Student: How does a helical minibinder grip a site made of threonine-rich strands and loops that mix charged and hydrophobic side chains? Polar groups there must trade water for well-placed partners. The target is a fibronectin type-III domain-containing protein from Bacilli.

Target sequence: MLKLHPNAPQKPAIPTNLTGTTTVTQANLTWDDAAGATNYSIYRDGEKVGDSAIASYKDTNLTADTEYSYQVTATNESGESDKSTELKLKTSAGSGK

Starting binder, 93 residues: DLNLEGLSPDEAEDAIQNFLMPILEPLQRRAAQLRRRKAFNEQVIRDLRRQFPRNDRIARRIIRILKRIIRRIERRMARVRRQIAGVRALMAQ

The two are predicted to dock like this:
């Protein structure tokens, strides 16, 4: 009689290859999917701003001509990974630029 | 179709992201799905190895089948990851 272990044995790997682009008010982030992840948490300037079930995230309502620092963690039922390396992105200055 | 004529750089960037993100998201969902299927089959192999003797003929046959399934999943994952990389490259300009 076979018994299965449904829970992940450990928290996920740290996400890698975080990249992104910006507009005046948005940042579009993508990264490589992390082993063991069922979800991701997105941090902007050290504060959590959202979650995503896939390896991408659109951040909105940003201020023009402003630098933001992003990190991502992977999560599952066993926990949350350490934060990725920082990605610094600067929004565009606006329509005249 | 994607038309960038007459757009400012910011408008063009937004148009590109809005065009490509709906293509990228399903690919990323498929990759995550495939990874979960792979992980499930790997866990079944581990449970079989823990619960049956190493020379059990039925368990070894099941493990062989599961390894074949995992290899098929890995090939599909490789193709999807190449598609993801291609879309990400277009998004980065």
């Amino acid at each position: 009689m076979l018994k299965l272990h449904p829970n992940a044995p450990q928290k996920p790997a740290i996400p890698t290859n975080l990249t992104g682009t910006t507009t005046v008010t948005q940042a579009n982030l993508t990264w490589d999917d992390a082993a063991g992840a069922t979800n991701y948490s997105i941090y902007r300037d050290g504060e959590k701003v959202g979650d995503s079930a896939i390896a991408s995230y659109k951040d909105t309502n940003l201020t023009a001509d402003t630098e933001y620092s992003y990190q991502v963690t992977a999560t599952n039922e066993s926990g949350e990974s350490d934060k990725s390396t920082e990605l610094k992105l600067k929004t565009s200055a606006g329509s005249g630029k | 179709d994607l038309n960038l004529e007459g757009l400012s750089p910011d408008e063009a960037e937004d148009a590109i992201q809005n065009f490509l993100m709906p293509i990228l998201e399903p690919l990323q969902r498929r990759a995550a799905q495939l990874r979960r299927r792979k992980a499930f089959n790997e866990q079944v192999i581990r449970d079989l190895r823990r619960q049956f003797p190493r020379n059990d003929r039925i368990a070894r046959r099941i493990i062989r089948i599961l390894k074949r399934i995992i290899r098929r999943i890995e090939r599909r994952m490789a193709r999807v990851r190449r598609q993801i990389a291609g879309v990400r490259a277009l998004m980065a300009q």

Tutor: We can compare each candidate with the baseline, the best design so far. All structures and binding outcomes here are computed, with no experimental measurement behind them.

Student: What's the effect of the binder mutations Q28H/D47A on binding?

Tutor: Strongly negative, in the prediction. The binder's Gln28 rests against target Ile54 and Ala55, hydrogen bonding to the Ala55 backbone and Ser56. Its Asp47 touches target Leu4 and hydrogen bonds to His5. Histidine has a different geometry from glutamine, and alanine has no polar side chain, so both sites may suffer. The candidate has no reliable bound structure to confirm that.

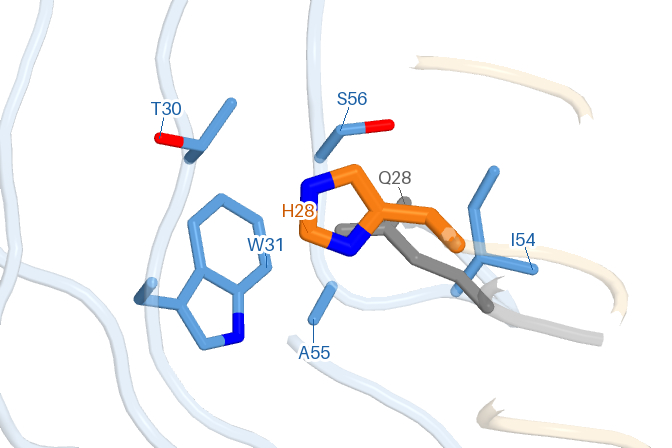
Q28H is shown with the old side chain gray, the new one orange, and target residues including Ile54, Ala55 and Ser56 blue. In every panel, a dashed line is a polar contact in that particular model; only those that persist from model to model count as bonds in the text.

Student: Should I be hopeful or worried about D47A/R88K?

Tutor: Worried, as binding is predicted to worsen. Binder Arg88 hydrogen bonds to target Asn17, Thr19 and Thr30, lies against Trp31 and forms a salt bridge with Asp32. Lysine keeps the charge with fewer hydrogen bond donors, while alanine again removes the carboxylate facing target His5. The binding geometry is uncertain, and neither mutation can be blamed alone.

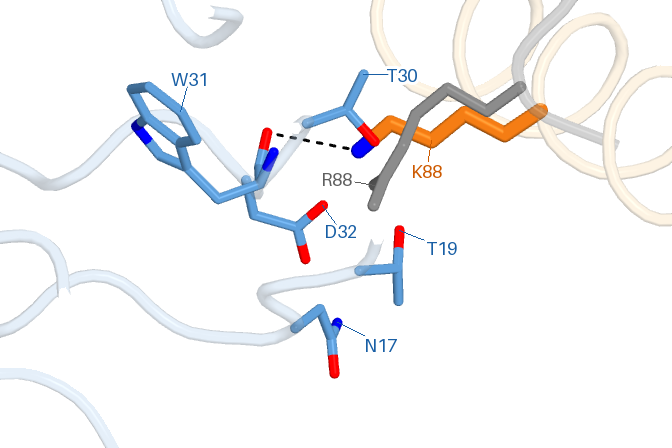
R88K is shown near target Asn17, Thr19, Thr30, Trp31 and Asp32.

Student: Good or bad for binding: Q28N/R88V?

Tutor: Very bad, by prediction. Asparagine keeps the amide of binder Gln28 but is a carbon shorter, so it may fall short of target Ala55 and Ser56. Valine cannot reproduce the polar bonds of binder Arg88. This is inference, since no dependable complex emerges.

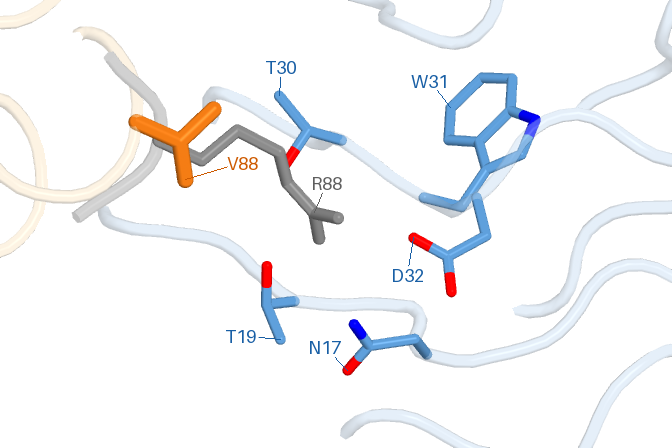
R88V, overlaid on the earlier design's pose, is shown near target Thr30, Trp31 and Asp32.

Student: What is the expected binding outcome of F40Y/Q51G?

Tutor: Probably diminished binding. Binder Phe40 touches target Leu4, while binder Gln51 lies along target Leu2 and Lys3 and bonds to the Lys3 backbone. Neither replacement keeps a steady contact, suggesting a looser hold on the target's N-terminal segment. Farther away, binder Asp10 and Glu13 lose contacts with target Thr21, Thr23 and Val24.

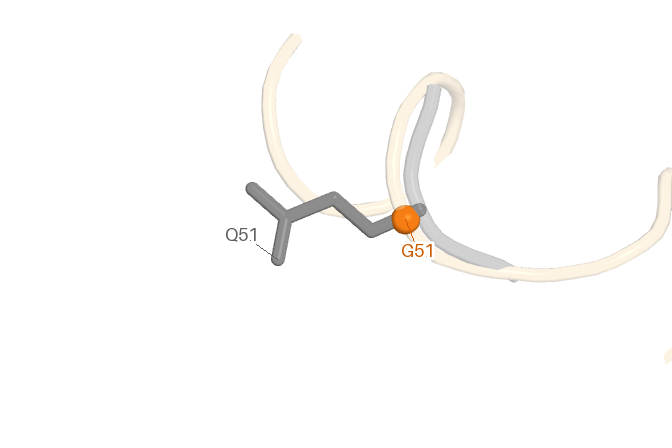
Q51G is shown with the old binder overlaid on the new pose and no target residue close enough to draw.

Student: Does E25D/Q28D outperform the baseline?

Tutor: No, it is predicted to underperform badly. Binder Glu25 and Gln28 both lean on target Ile54. Aspartate shortens each, and at position 28 it also replaces a hydrogen bond donor with a negative charge. Lost reach and bonding are plausible causes, though the new contacts are unresolved.

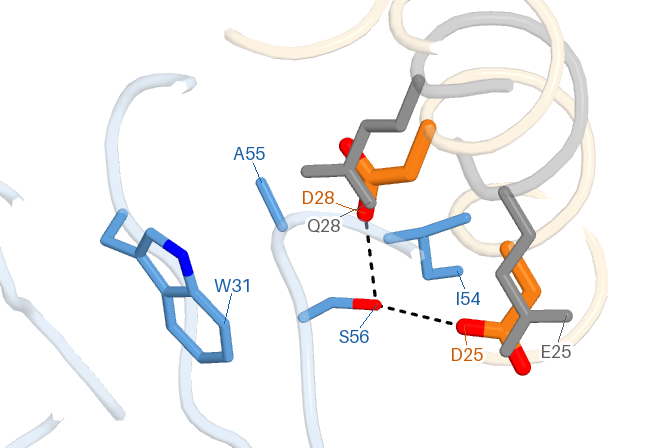
E25D/Q28D is shown near target Ile54, Ala55 and Ser56.

Student: What does Q43L/D47Y do to predicted binding?

Tutor: Weakens it. Binder Gln43 and Asp47 both meet target His5, with Asp47 bonding to its backbone and side chain. Leucine is nonpolar and tyrosine far bulkier than aspartate, so that polar fit may be lost. Where they would sit is unclear.

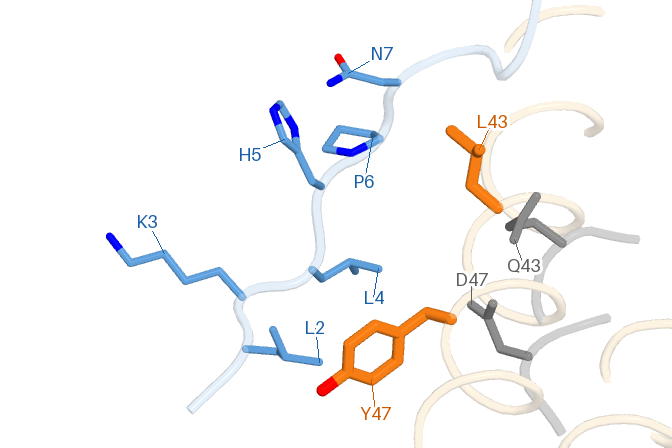
Q43L/D47Y is shown beside the target segment from Leu2 to Asn7.

Student: Is Q17F/Q28V cause for hope or concern?

Tutor: Concern, because predicted binding falls sharply. Binder Gln17 hydrogen bonds to target Thr21 and touches Asn28. Phenylalanine cannot make that bond, nor can valine replace the bonds from binder Gln28 to target Ala55 and Ser56. Polar partners may go unsatisfied, but there is no trustworthy structure to inspect.

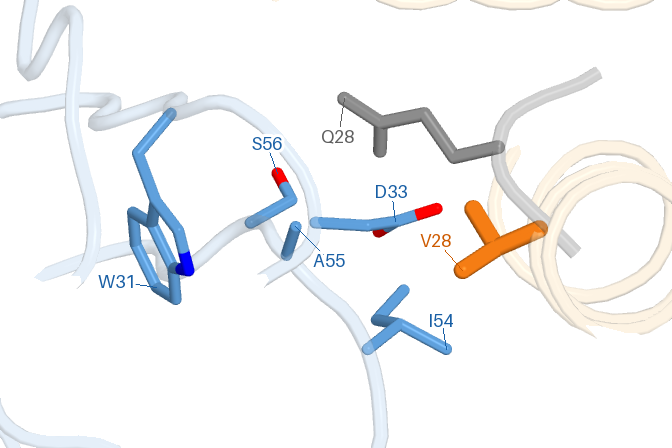
Q28V is shown near target Trp31, Ile54, Ala55 and Ser56.

Student: Is F40Q/F52K good or bad for binding?

Tutor: Bad, the prediction says. Binder Phe40 meets target Leu4, and Phe52, in a binder loop, grazes target Met1. Neither polar replacement holds a contact, and the salt bridge from binder Arg81 to target Asp33 disappears. Both tyrosine and glutamine at position 40 lose Leu4, hinting that a nonpolar side chain suits it, though neither mutation comes alone.

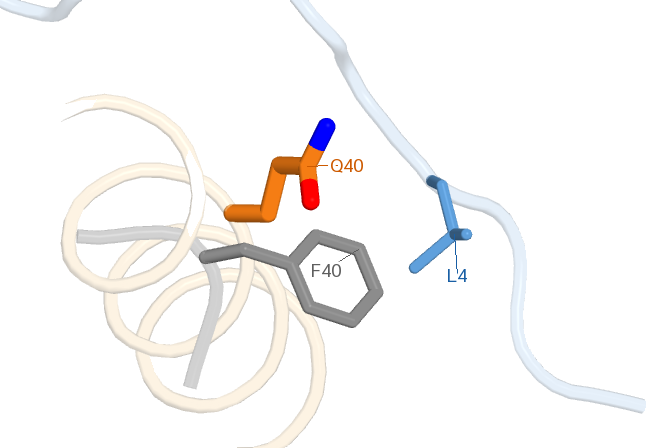
F40Q is shown with target Leu4.

Student: What should I expect from Q28L/R88A?

Tutor: Much weaker predicted binding. Leucine is roughly the size of binder Gln28 but lacks its amide, and alanine removes the binder's reach toward target Thr30 and Asp32. Losing both sets of polar bonds could explain it, although the candidate cannot be placed with confidence.

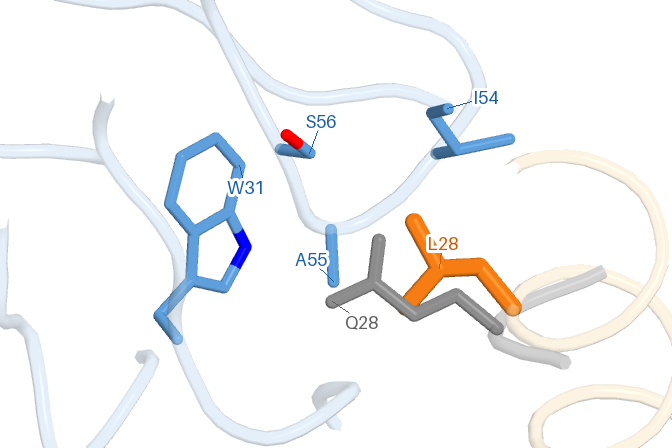
Q28L is shown near target Trp31, Ile54, Ala55 and Ser56.

Student: Does D47Y/R81K beat the baseline?

Tutor: No, its computed binding is weaker. Tyrosine removes the carboxylate that bonds to target His5. Lysine could in principle keep binder Arg81's salt bridge to target Asp33, but the bound arrangement is uncertain. Every replacement of binder Asp47 so far accompanies a decline, which suggests that it matters.

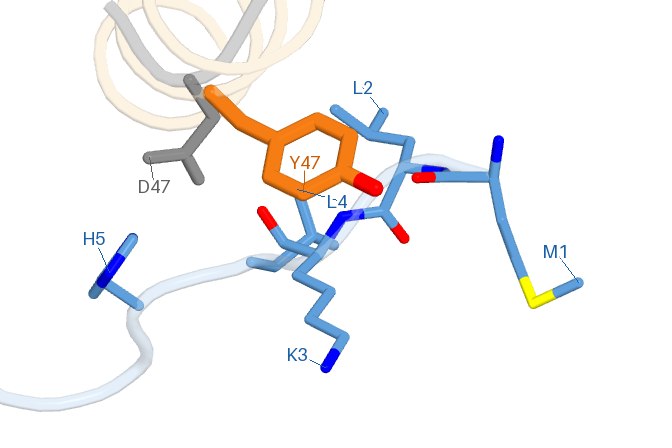
D47Y, overlaid on the earlier design's pose, is shown beside target Met1 through His5.

Student: What's the effect of L24N/A92Y?

Tutor: Strongly negative, as modelled. Binder Leu24 only brushes target Thr30, as binder Ala92 does target Thr21, and no clear complex emerges. Such light contacts don't explain the drop. Asparagine might destabilize the first helix, or tyrosine on the second might crowd the interface.

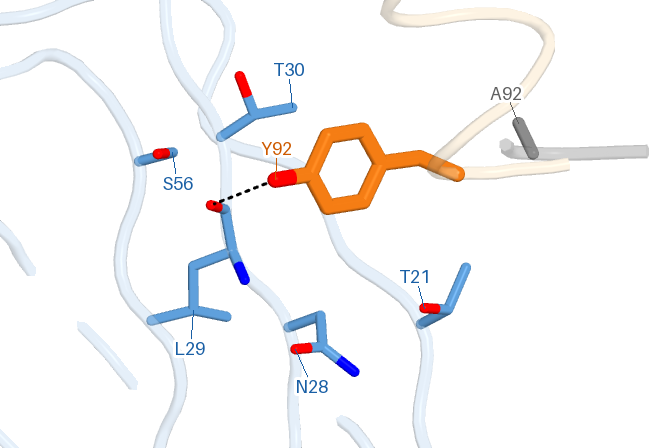
A92Y is shown near target Thr21, Asn28 and Thr30.

Student: Should M21V/E25D encourage me or worry me?

Tutor: Worry you, since binding is expected to weaken. Binder Met21 lightly touches target Ser56, and binder Glu25 rests on target Ile54. Both replacements are shorter and less favorable in a helix, so reach or stability may suffer. Their contacts cannot be reliably assigned.

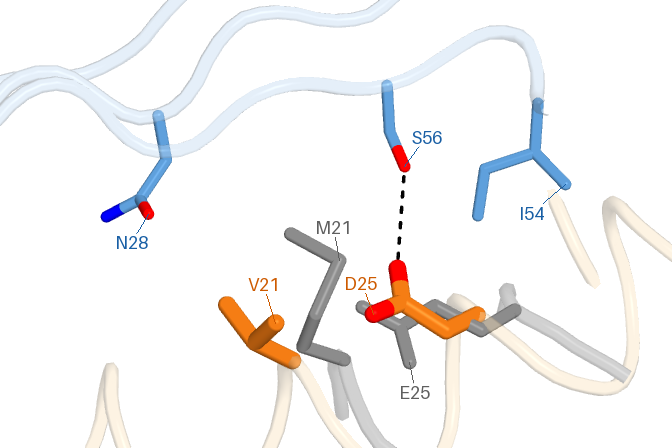
M21V/E25D is shown near target Asn28, Ile54 and Ser56.

Student: Good or bad: P22D/R88K?

Tutor: Very good, by prediction, and this candidate becomes the baseline. Binder position 22 has no steady target contact before or after. Binder Lys88 touches and hydrogen bonds to target Thr30, giving up arginine's wider network. Binder Asp10 trades contacts with target Thr23, Val24 and Ser92 for bonds to Ser95, and binder Asp14 gains a bond to target Thr23.

Those contacts don't readily explain so large a gain. Proline lacks a backbone NH, so replacing it may let the first helix settle better. R88K also appears in the weaker D47A/R88K candidate, which points toward P22D without isolating it.

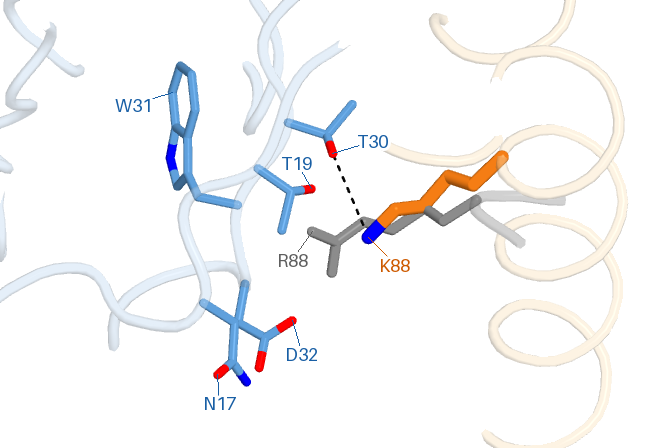
R88K is shown with target Thr19, Thr30, Trp31 and Asp32.

Student: What is the expected outcome of A32R/A92R?

Tutor: Probably unchanged binding, so the baseline stays. Binder Ala32 grazes target Asp33, whereas arginine there bonds to the target's Ala53 backbone. Binder Arg92 skims target Thr21 just as alanine does, and binder Asp47 picks up contact with target Leu4. The added contacts may merely repay the cost of ordering and desolvating long side chains.

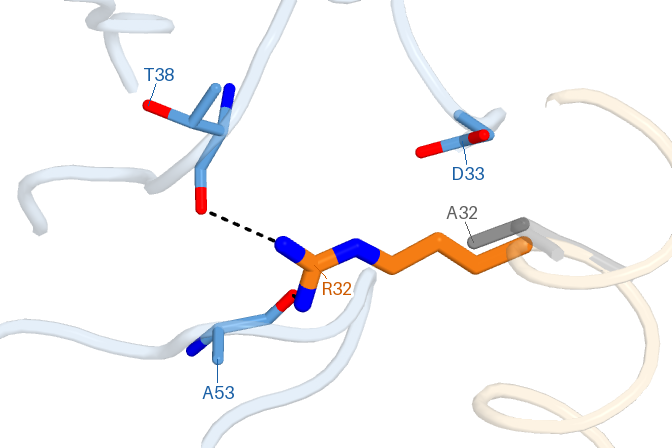
A32R is shown near target Asp33, Thr38 and Ala53.

Student: Does A31E/M77R outperform the baseline?

Tutor: Yes, it is predicted to, and both mutations carry forward. Neither original residue holds a target contact. Arg77, on the binder's second helix, now forms a salt bridge with target Asp33, although binder Glu31 puts a like charge near that same aspartate. Binder Arg35 gains contact with target Ala34 and a bond to the Ala37 backbone. Binder Gln28 recovers its bond to target Ser56, while binder Lys88 loses its bond to target Thr30. The gains plausibly outweigh the repulsion, but the two mutations' shares are unknown.

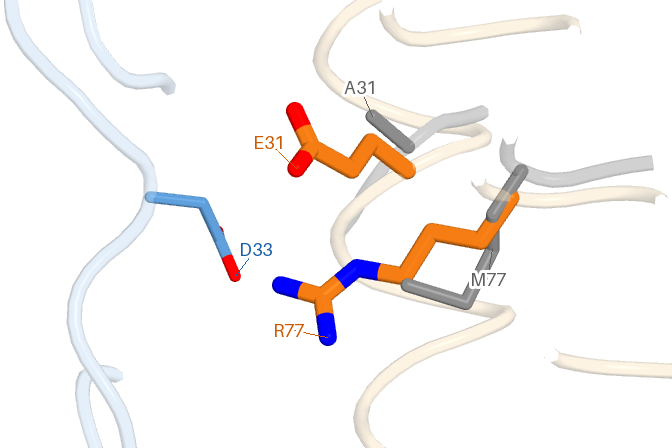
A31E/M77R is shown with target Asp33.

Student: What's the predicted effect of Q28R/Q51R?

Tutor: Negative, so neither is kept. Binder Arg28 retains the contacts with target Ile54 and Ala55 and adds bonds to Thr30 and the Trp31 backbone, but drops Ser56. Binder Arg51 loses glutamine's bond to the target's Lys3 backbone and only brushes Lys3 and Leu4. The bridge from binder Arg77 to target Asp33 also goes. The new bonds apparently fail to offset those losses.

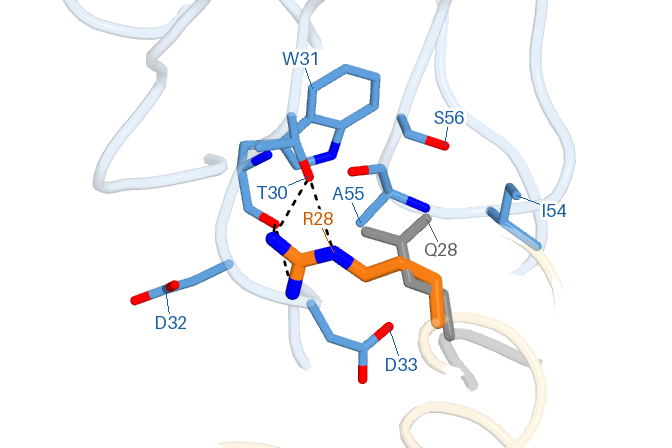
Q28R is shown near target Thr30, Trp31, Ile54, Ala55 and Ser56.

Student: Which design is best overall?

Tutor: The one carrying P22D/A31E/M77R/R88K. It is predicted to bind far better than the start, with a confidently modelled interface.

Final binder: DLNLEGLSPDEAEDAIQNFLMDILEPLQRREAQLRRRKAFNEQVIRDLRRQFPRNDRIARRIIRILKRIIRRIERRRARVRRQIAGVKALMAQ

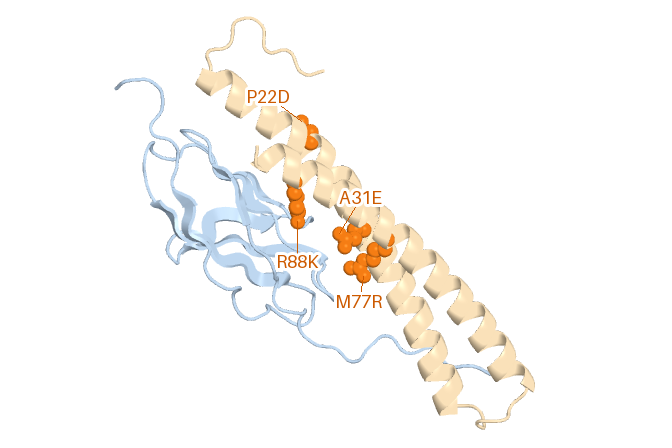
The final complex is shown with the target pale blue, the binder pale orange, and side chains that differ from the start as orange spheres.

Student: So what does this target want from a binder?

Tutor: The predictions favor a long first helix, without proline at position 22, carrying polar side chains of suitable reach. At its center, binder Gln28 offers an amide to target Ala55 and Ser56, while binder Glu25 and Arg29 lie against target Ile54. Binder Met21 covers target Asn28, Tyr57 and Lys58. Binder Asp10, Asp14, Gln17 and Asn18 hydrogen bond to target Ser95, Thr23, Thr21 and Lys58, respectively.

At the target's N-terminus, they favor hydrophobic binder residues, Phe40 and Leu48, against its leucines, with binder Asp47 and Gln51 bonding to its backbone. Target Asp33 suits positive partners, here binder Arg35 and Arg77, and lysine suffices at binder position 88 beside target Thr30.

They disfavor replacing binder Gln28, Phe40, Asp47 or Gln51, shortening Glu25, and the pair L24N/A92Y. Since every mutation comes with a partner, these preferences remain inferences about individual positions.